Variants of a minibinder against a Chryseobacterium DUF922 protein

Target, a DUF922 domain-containing protein from Chryseobacterium: MKLNFFFIFFLFSFSQTFSSQAIEWSPDRKLDFNDFKGKIPTYNDSGAESKVGISYKIVSNSIWTGKIKIKIFAVFYPEESWFDKKYISSNDLLNHEQIHFDIANIFANKIQKIIDNQIKGTKDFNNNFQKLFNENYNEHNDFQFKYDLETKHGLNVEVQNKYNDIISEMMDLLSGVMKKQN

Starting minibinder, 64 residues: NDKEFVDRVVERLFALLLELLASPGTNSGEHVQRRRDLRAEMKGLAQQALDAQAADAERRRRAA

Modelled complex:
């Protein structure tokens, strides 16, 4: 039993380390079919699946001033994402997956604003950051679930078009406003 | 201050986004008009934030 405990702990550590391969969202970096490197499940209803998330990194941390700067950003994980080869010419399905990534970016911008306003120094970070990050990350996950539910994984064309237009407009508006802040 | 205004604009944009996505997708005139009004408000707020940032940048340039 003690040997199994070390084996289980080791797998946990490797799993987290190996899942760190990621593409950061950028206005100049759209997903393409080659970015989906994960194993295609034998059984699937969706034709594709994107593993997206929101990550952070500490950009600066001064013990002399007590100030901290944190970057919040959306990520896509190629080796945890898959695209069924029978749909590889479907730009509509690829776009549905791109909207997953765009949603993550919109929420990353929201979290960035909250963190910038509430986390000024290392004391704020140690006391409050994880709670603030987790609450807003959960909101992002709920939104992602709703997106797939309402669009039926992109098969409801009318609802998918509604999301395409609204998400694209929101990104354009945020890009203008948020650029000036950096 | 302009940073506080821009922060409030961003918060309002997210609220409007959620309301826009919650609205029915039907083409009835009432729902179409509501979606157009929401989008117009979003564009107007974003432009106000951009204008405020530009005015603040111009003030800083003149003060230097």
């Amino acid at each position: 039993m003690k040997l199994n405990f070390f084996f289980i702990f080791f797998l946990f550590s490797f799993s987290q380390t190996f899942s760190s391969q990621a593409i950061e969202w950028s206005p100049d970096r759209k997903l393409d079919f080659n970015d989906f490197k994960g194993k295609i499940p034998t059984y699937n209803d969706s034709g594709a699946e994107s593993k997206v998330g929101i990550s952070y990194k500490i950009v600066s941390n001064s013990i002399w001033t007590g100030k901290i700067k944190i970057k919040i950003f959306a990520v896509f994980y190629p080796e945890e994402s898959w695209f069924d080869k029978k749909y590889i010419s479907s730009n509509d399905l690829l776009n549905h997956e791109q909207i997953h990534f765009d949603i993550a970016n919109i929420f990353a911008n929201k979290i960035q604003k909250i963190i910038d306003n509430q986390i000024k120094g290392t004391k704020d970070f140690n006391n409050n950051f994880q709670k603030l990050f987790n609450e807003n990350y959960n909101e992002h996950n709920d939104f992602q679930f709703k997106y797939d539910l309402e669009t039926k994984h992109g098969l409801n064309v009318e609802v998918q078009n509604k999301y395409n237009d609204i998400i694209s407009e929101m990104m354009d508006l945020l890009s203008g406003v948020m650029k000036k802040q950096n | 201050n302009d940073k506080e205004f821009v922060d409030r604009v961003v918060e309002r944009l997210f609220a409007l986004l959620l309301e826009l996505l919650a609205s029915p997708g039907t083409n009835s005139g009432e729902h179409v008009q509501r979606r157009r009004d929401l989008r117009a408000e979003m564009k107007g707020l974003a432009q106000q934030a951009l204008d405020a940032q530009a005015a603040d940048a111009e003030r800083r340039r003149r003060a230097a």

The site lay mostly on target helices, where a hydrophobic surface including I106, F143, I166, M170, L173 and V177 was bordered by K110, K113, N117, K162 and E169. The binder covered it with two helices. Below, residues numbered above 100 belong to the target and all others to the binder.

Structures and changes in binding were computed, and none was checked by experiment. Each step tested a mutation on the incumbent, the best design up to that point.

Step 1 made L21Y in helix 1, where the leucine touched F143, Y163 and I166 and formed a backbone hydrogen bond to K162. The mutation was predicted to be harmful and was dropped. No reliable pose emerged, so there were no new contacts to interpret.

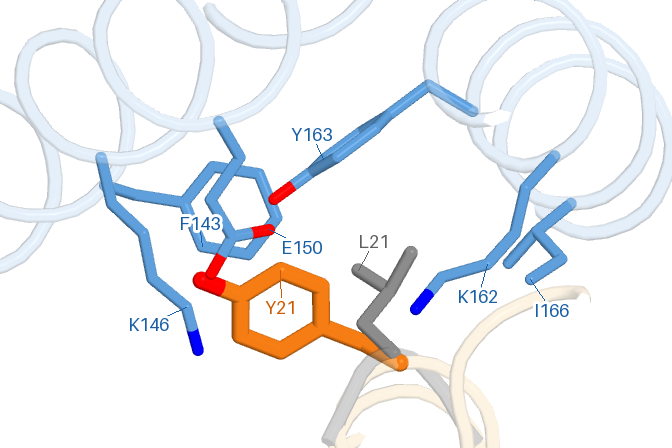
L21Y laid onto the earlier pose, with the old side chain gray, the new one orange and target residues including F143, Y163 and I166 blue. In every panel, a dashed line is a polar contact in that particular model; only those that persist from model to model count as bonds in the text.

Step 2, L18R, replaced a helix 1 leucine that rested on F143. It was predicted to be harmless, and the incumbent stayed. The arginine formed a salt bridge with E139 but left F143 and approached the positive K110, effects that may have cancelled.

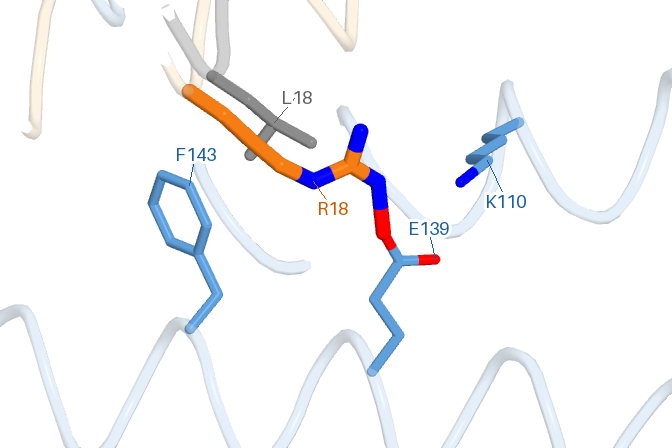
L18R beside target K110, E139 and F143.

Step 3 changed the same F143-facing leucine with L18M. This too came out harmless in the prediction and was not kept. Methionine touched both F107 and F143, apparently serving about as well as leucine.

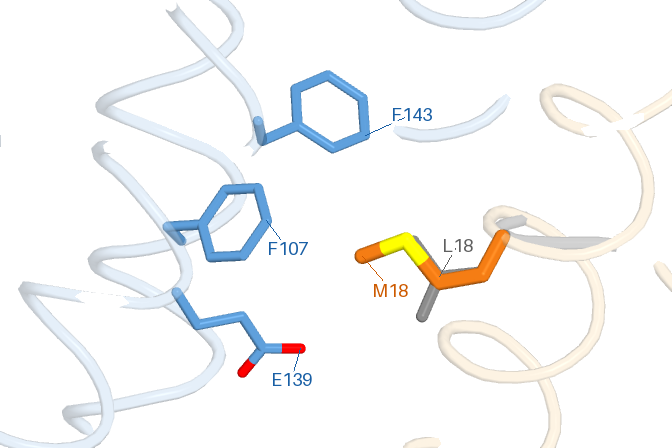
L18M with target F107, E139 and F143.

Step 4 moved to helix 2 with A46F, at an alanine lying against L173. The computed effect was very harmful, and the alanine stayed. The variant could not be placed reliably, but a plausible reason was that a phenyl ring did not fit a space suited to a methyl group.

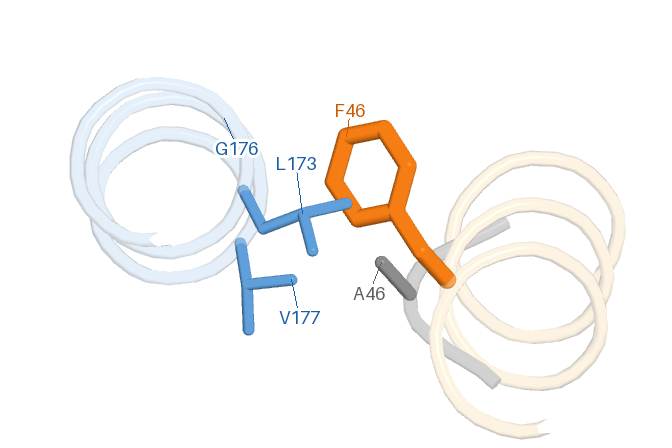
A46F near target L173, G176 and V177.

In step 5, L17M altered a helix 1 leucine in contact with M170. Predicted to be very helpful, it gave a new incumbent. The methionine kept M170 and also reached F143, while binder F14 gained contact with F107. Its longer, flexible chain probably filled the hydrophobic space between the target helices better than branched leucine.

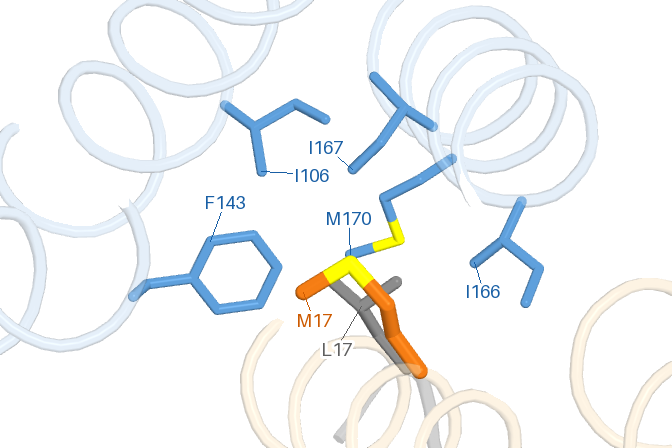
L17M among target I106, F143, I166 and M170.

Step 6 tried Q53D in helix 2, where the glutamine hydrogen-bonded to the backbone of V177. The change was modelled as harmful and discarded. Aspartate only grazed V177, K179 and K180, and binder D7 lost its salt bridge with K113, although helix 1 gained some packing. Being shorter and lacking a hydrogen-bond donor, aspartate likely could not stand in for the amide.

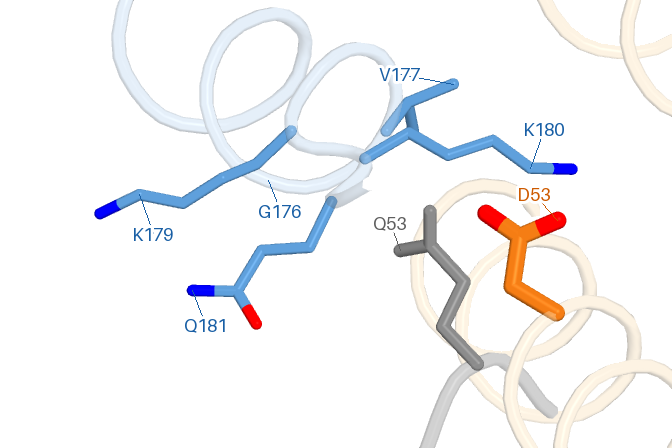
Q53D near target V177, K179 and K180.

Step 7, S23V, changed a loop serine whose backbone hydrogen-bonded to K162. The mutation was predicted to be helpful and was carried forward. Valine made the same bond, so the contacts did not explain the gain; its branched side chain may have steadied the loop.

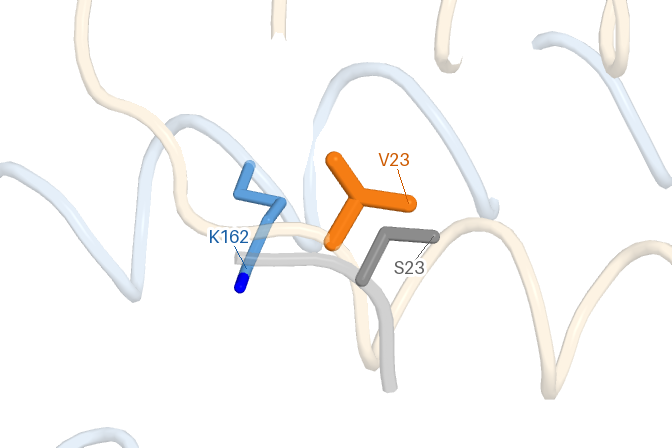
S23V beside target K162.

Step 8 introduced K43M at a helix 2 lysine that only brushed E169 and L173. The prediction rated it harmless, leaving the incumbent unchanged. Methionine scarcely reached L173, suggesting that the position was too peripheral to matter much.

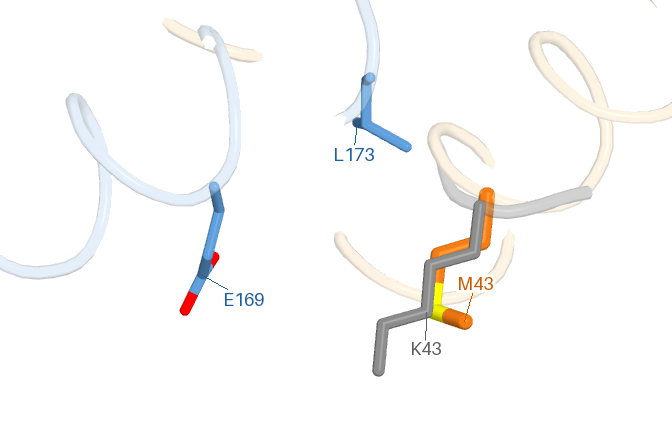
K43M with target E169 and L173.

Step 9 made K3N near the start of helix 1, where the incumbent's lysine had no consistent target contact. It was computed to be harmless and was not adopted. Asparagine skimmed K113 and N117, probably too lightly to contribute, and added packing by binder D7 and V10 brought no evident benefit.

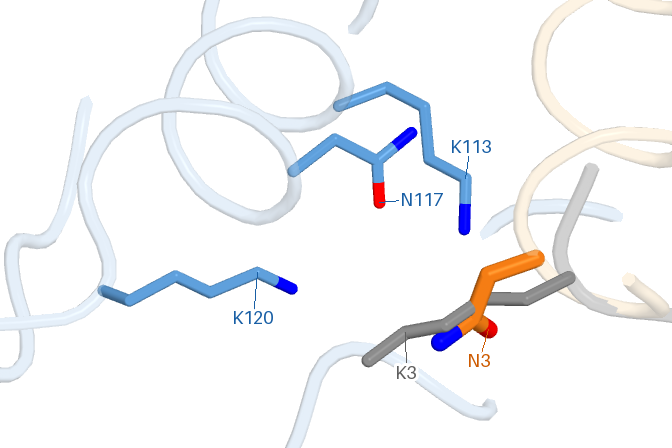
K3N near target K113, N117 and K120.

In step 10, L13V shortened a helix 1 side chain that lay on M170. With a harmful effect predicted, the leucine was retained. Valine still touched M170, and binder M17 gained I166, so no lost contact accounted for the result. Looser packing or valine's lower helix propensity could have been responsible.

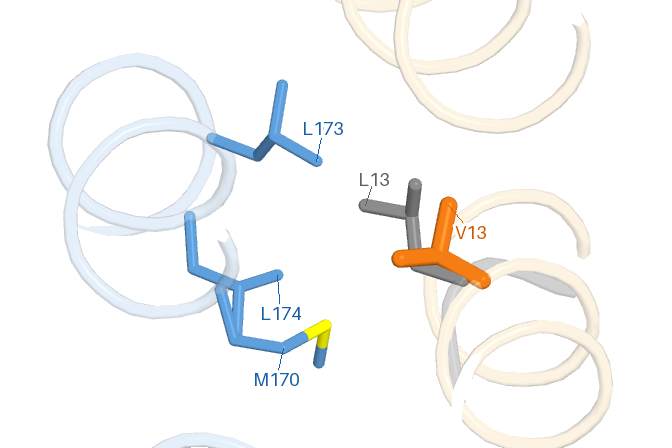
L13V with target M170, L173 and L174.

Step 11, A46W, returned to the helix 2 alanine against L173. This mutation was predicted to be very harmful and was rejected. Tryptophan contacted K113, L173 and L174 and hydrogen-bonded to the L173 backbone, but the binder shifted: M42 came off L173, A49 off V177 and L50 off G176. The bulky ring appeared to make its own contacts by prying helix 2 away.

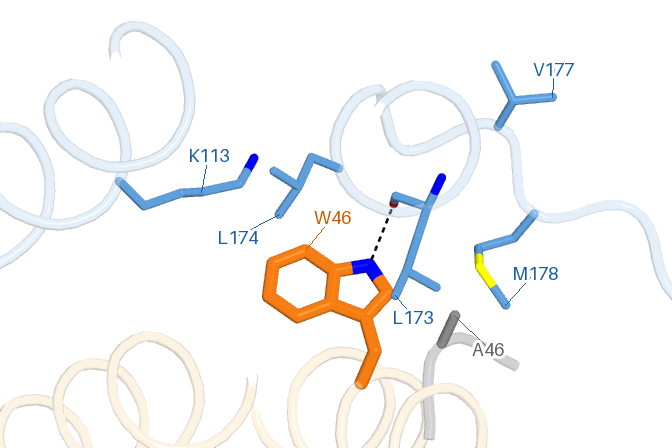
A46W among target K113, L173, L174 and V177.

Step 12 tested D7V in helix 1, where the aspartate touched K113 and hydrogen-bonded to N117. Modelled as helpful, the mutation joined the incumbent. Valine sat against K113, I114 and N117, while binder K3 and E4 gained contacts with N117 and V10 with K110. Despite the nearby positive charge, this patch seemed to favor a nonpolar partner, probably because I114 and the hydrocarbon stem of K113 offered a greasy surface.

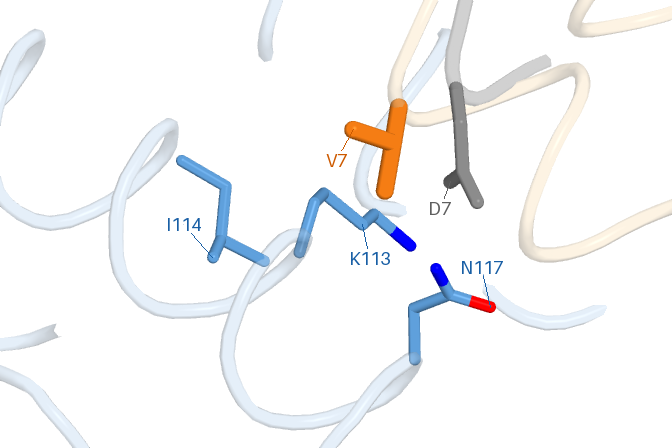
D7V beside target K113, I114 and N117.

Step 13 applied L21Y to the updated incumbent, whose leucine contacted F143, K162, Y163 and I166. The predicted effect was again harmful, and leucine stayed. Tyrosine hydrogen-bonded to E150 and reached V159 but gave up F143, and binder M42 lost M170. The new polar bond evidently did not repay the disturbed hydrophobic packing.

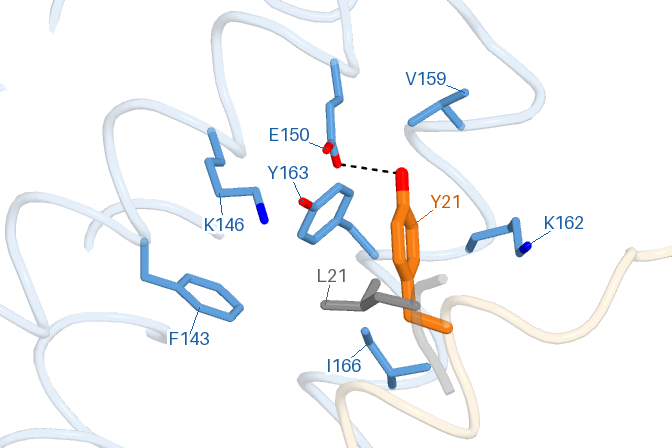
L21Y with target F143, E150, V159 and Y163.

Step 14 made L20Q at a helix 1 leucine resting on I166. It was set aside after being predicted to be harmful. Glutamine still touched I166, but its polar amide was presumably a poorer match for that hydrocarbon side chain.

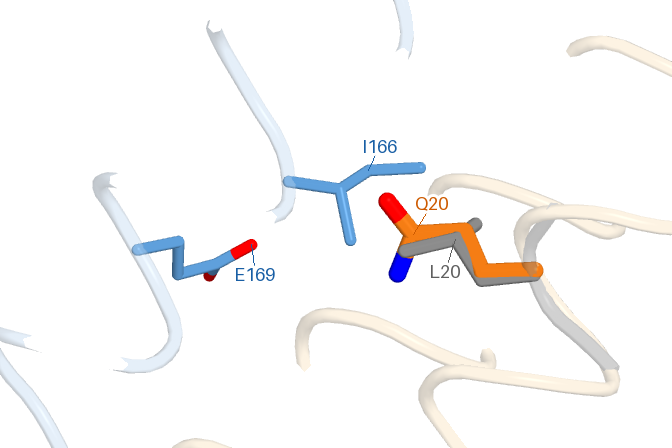
L20Q near target I166 and E169.

In step 15, L50I changed the branching of a helix 2 residue lying over G176. The computation found it helpful, and it entered the incumbent. Isoleucine covered both G176 and V177, and binder Q53 gained a hydrogen bond to K113. Branching closer to the backbone may have fitted the shallow surface at the glycine more snugly.

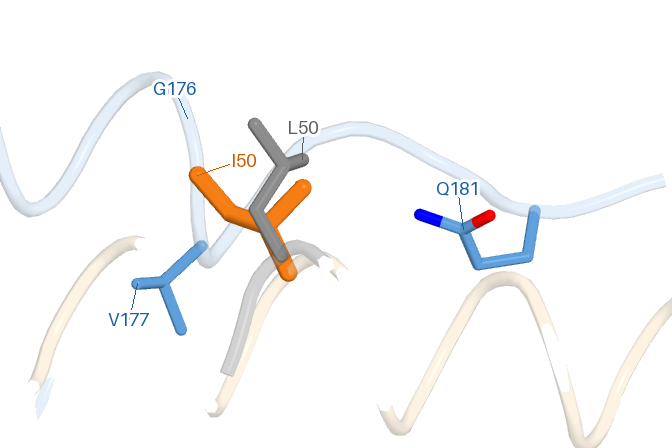
L50I with target G176, V177 and Q181.

Step 16, E11G, removed a helix 1 side chain that made only glancing contact with K110 and I114. The removal was predicted to be harmless and was not carried forward. Glycine had no lasting contact, suggesting that the glutamate had contributed little.

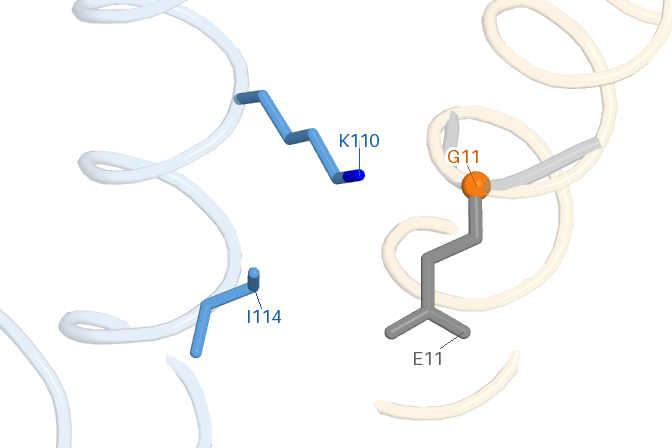
E11G near target K110 and I114.

Step 17 tried R39K in helix 2, where the arginine lay against E169 and formed a salt bridge with it. The swap was harmless by prediction, and the incumbent stood. Lysine paired with D165 instead, apparently trading one salt bridge for a comparable one.

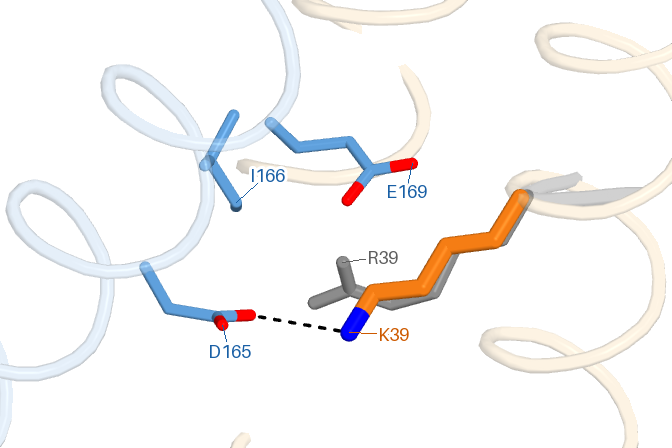
R39K beside target D165, I166 and E169.

The best design overall carried D7V+L17M+S23V+L50I and was predicted to bind far better than the start, with a confidently modelled interface.

Final sequence: NDKEFVVRVVERLFALMLELLAVPGTNSGEHVQRRRDLRAEMKGLAQQAIDAQAADAERRRRAA

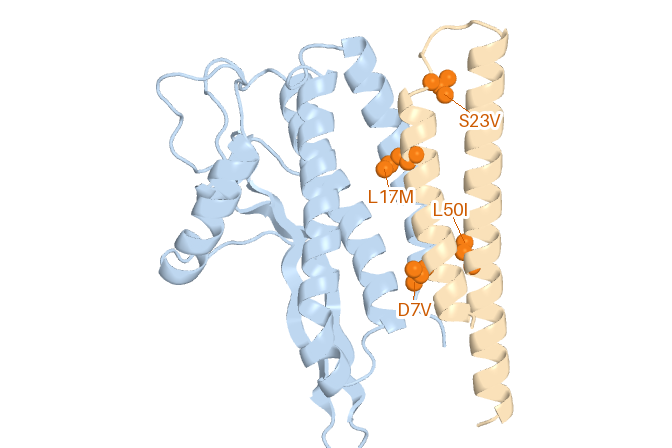
The final complex, with the target pale blue, the binder pale orange and side chains that differ from the start as orange spheres.

The predictions favored a hydrophobic face on binder helix 1, with F14, M17 and L21 spanning the target surface around I106, F143, I166 and M170. They preferred flexible methionine at 17, valine over aspartate at 7, and leucine at 13, 20 and 21. Valine was also preferred at loop position 23, for reasons the contacts left open.

On helix 2 they favored a small residue at 46 against L173, isoleucine at 50 over G176 and V177, and glutamine at 53 to bond with the target backbone. Position 39 accepted either arginine or lysine near the target's acidic edge, and positions 3, 11, 18 and 43 tolerated the mutations tried. The changes to avoid were an aromatic ring at 46 above all, then tyrosine at 21, a shorter branched residue at 13, a polar amide at 20 and aspartate at 53.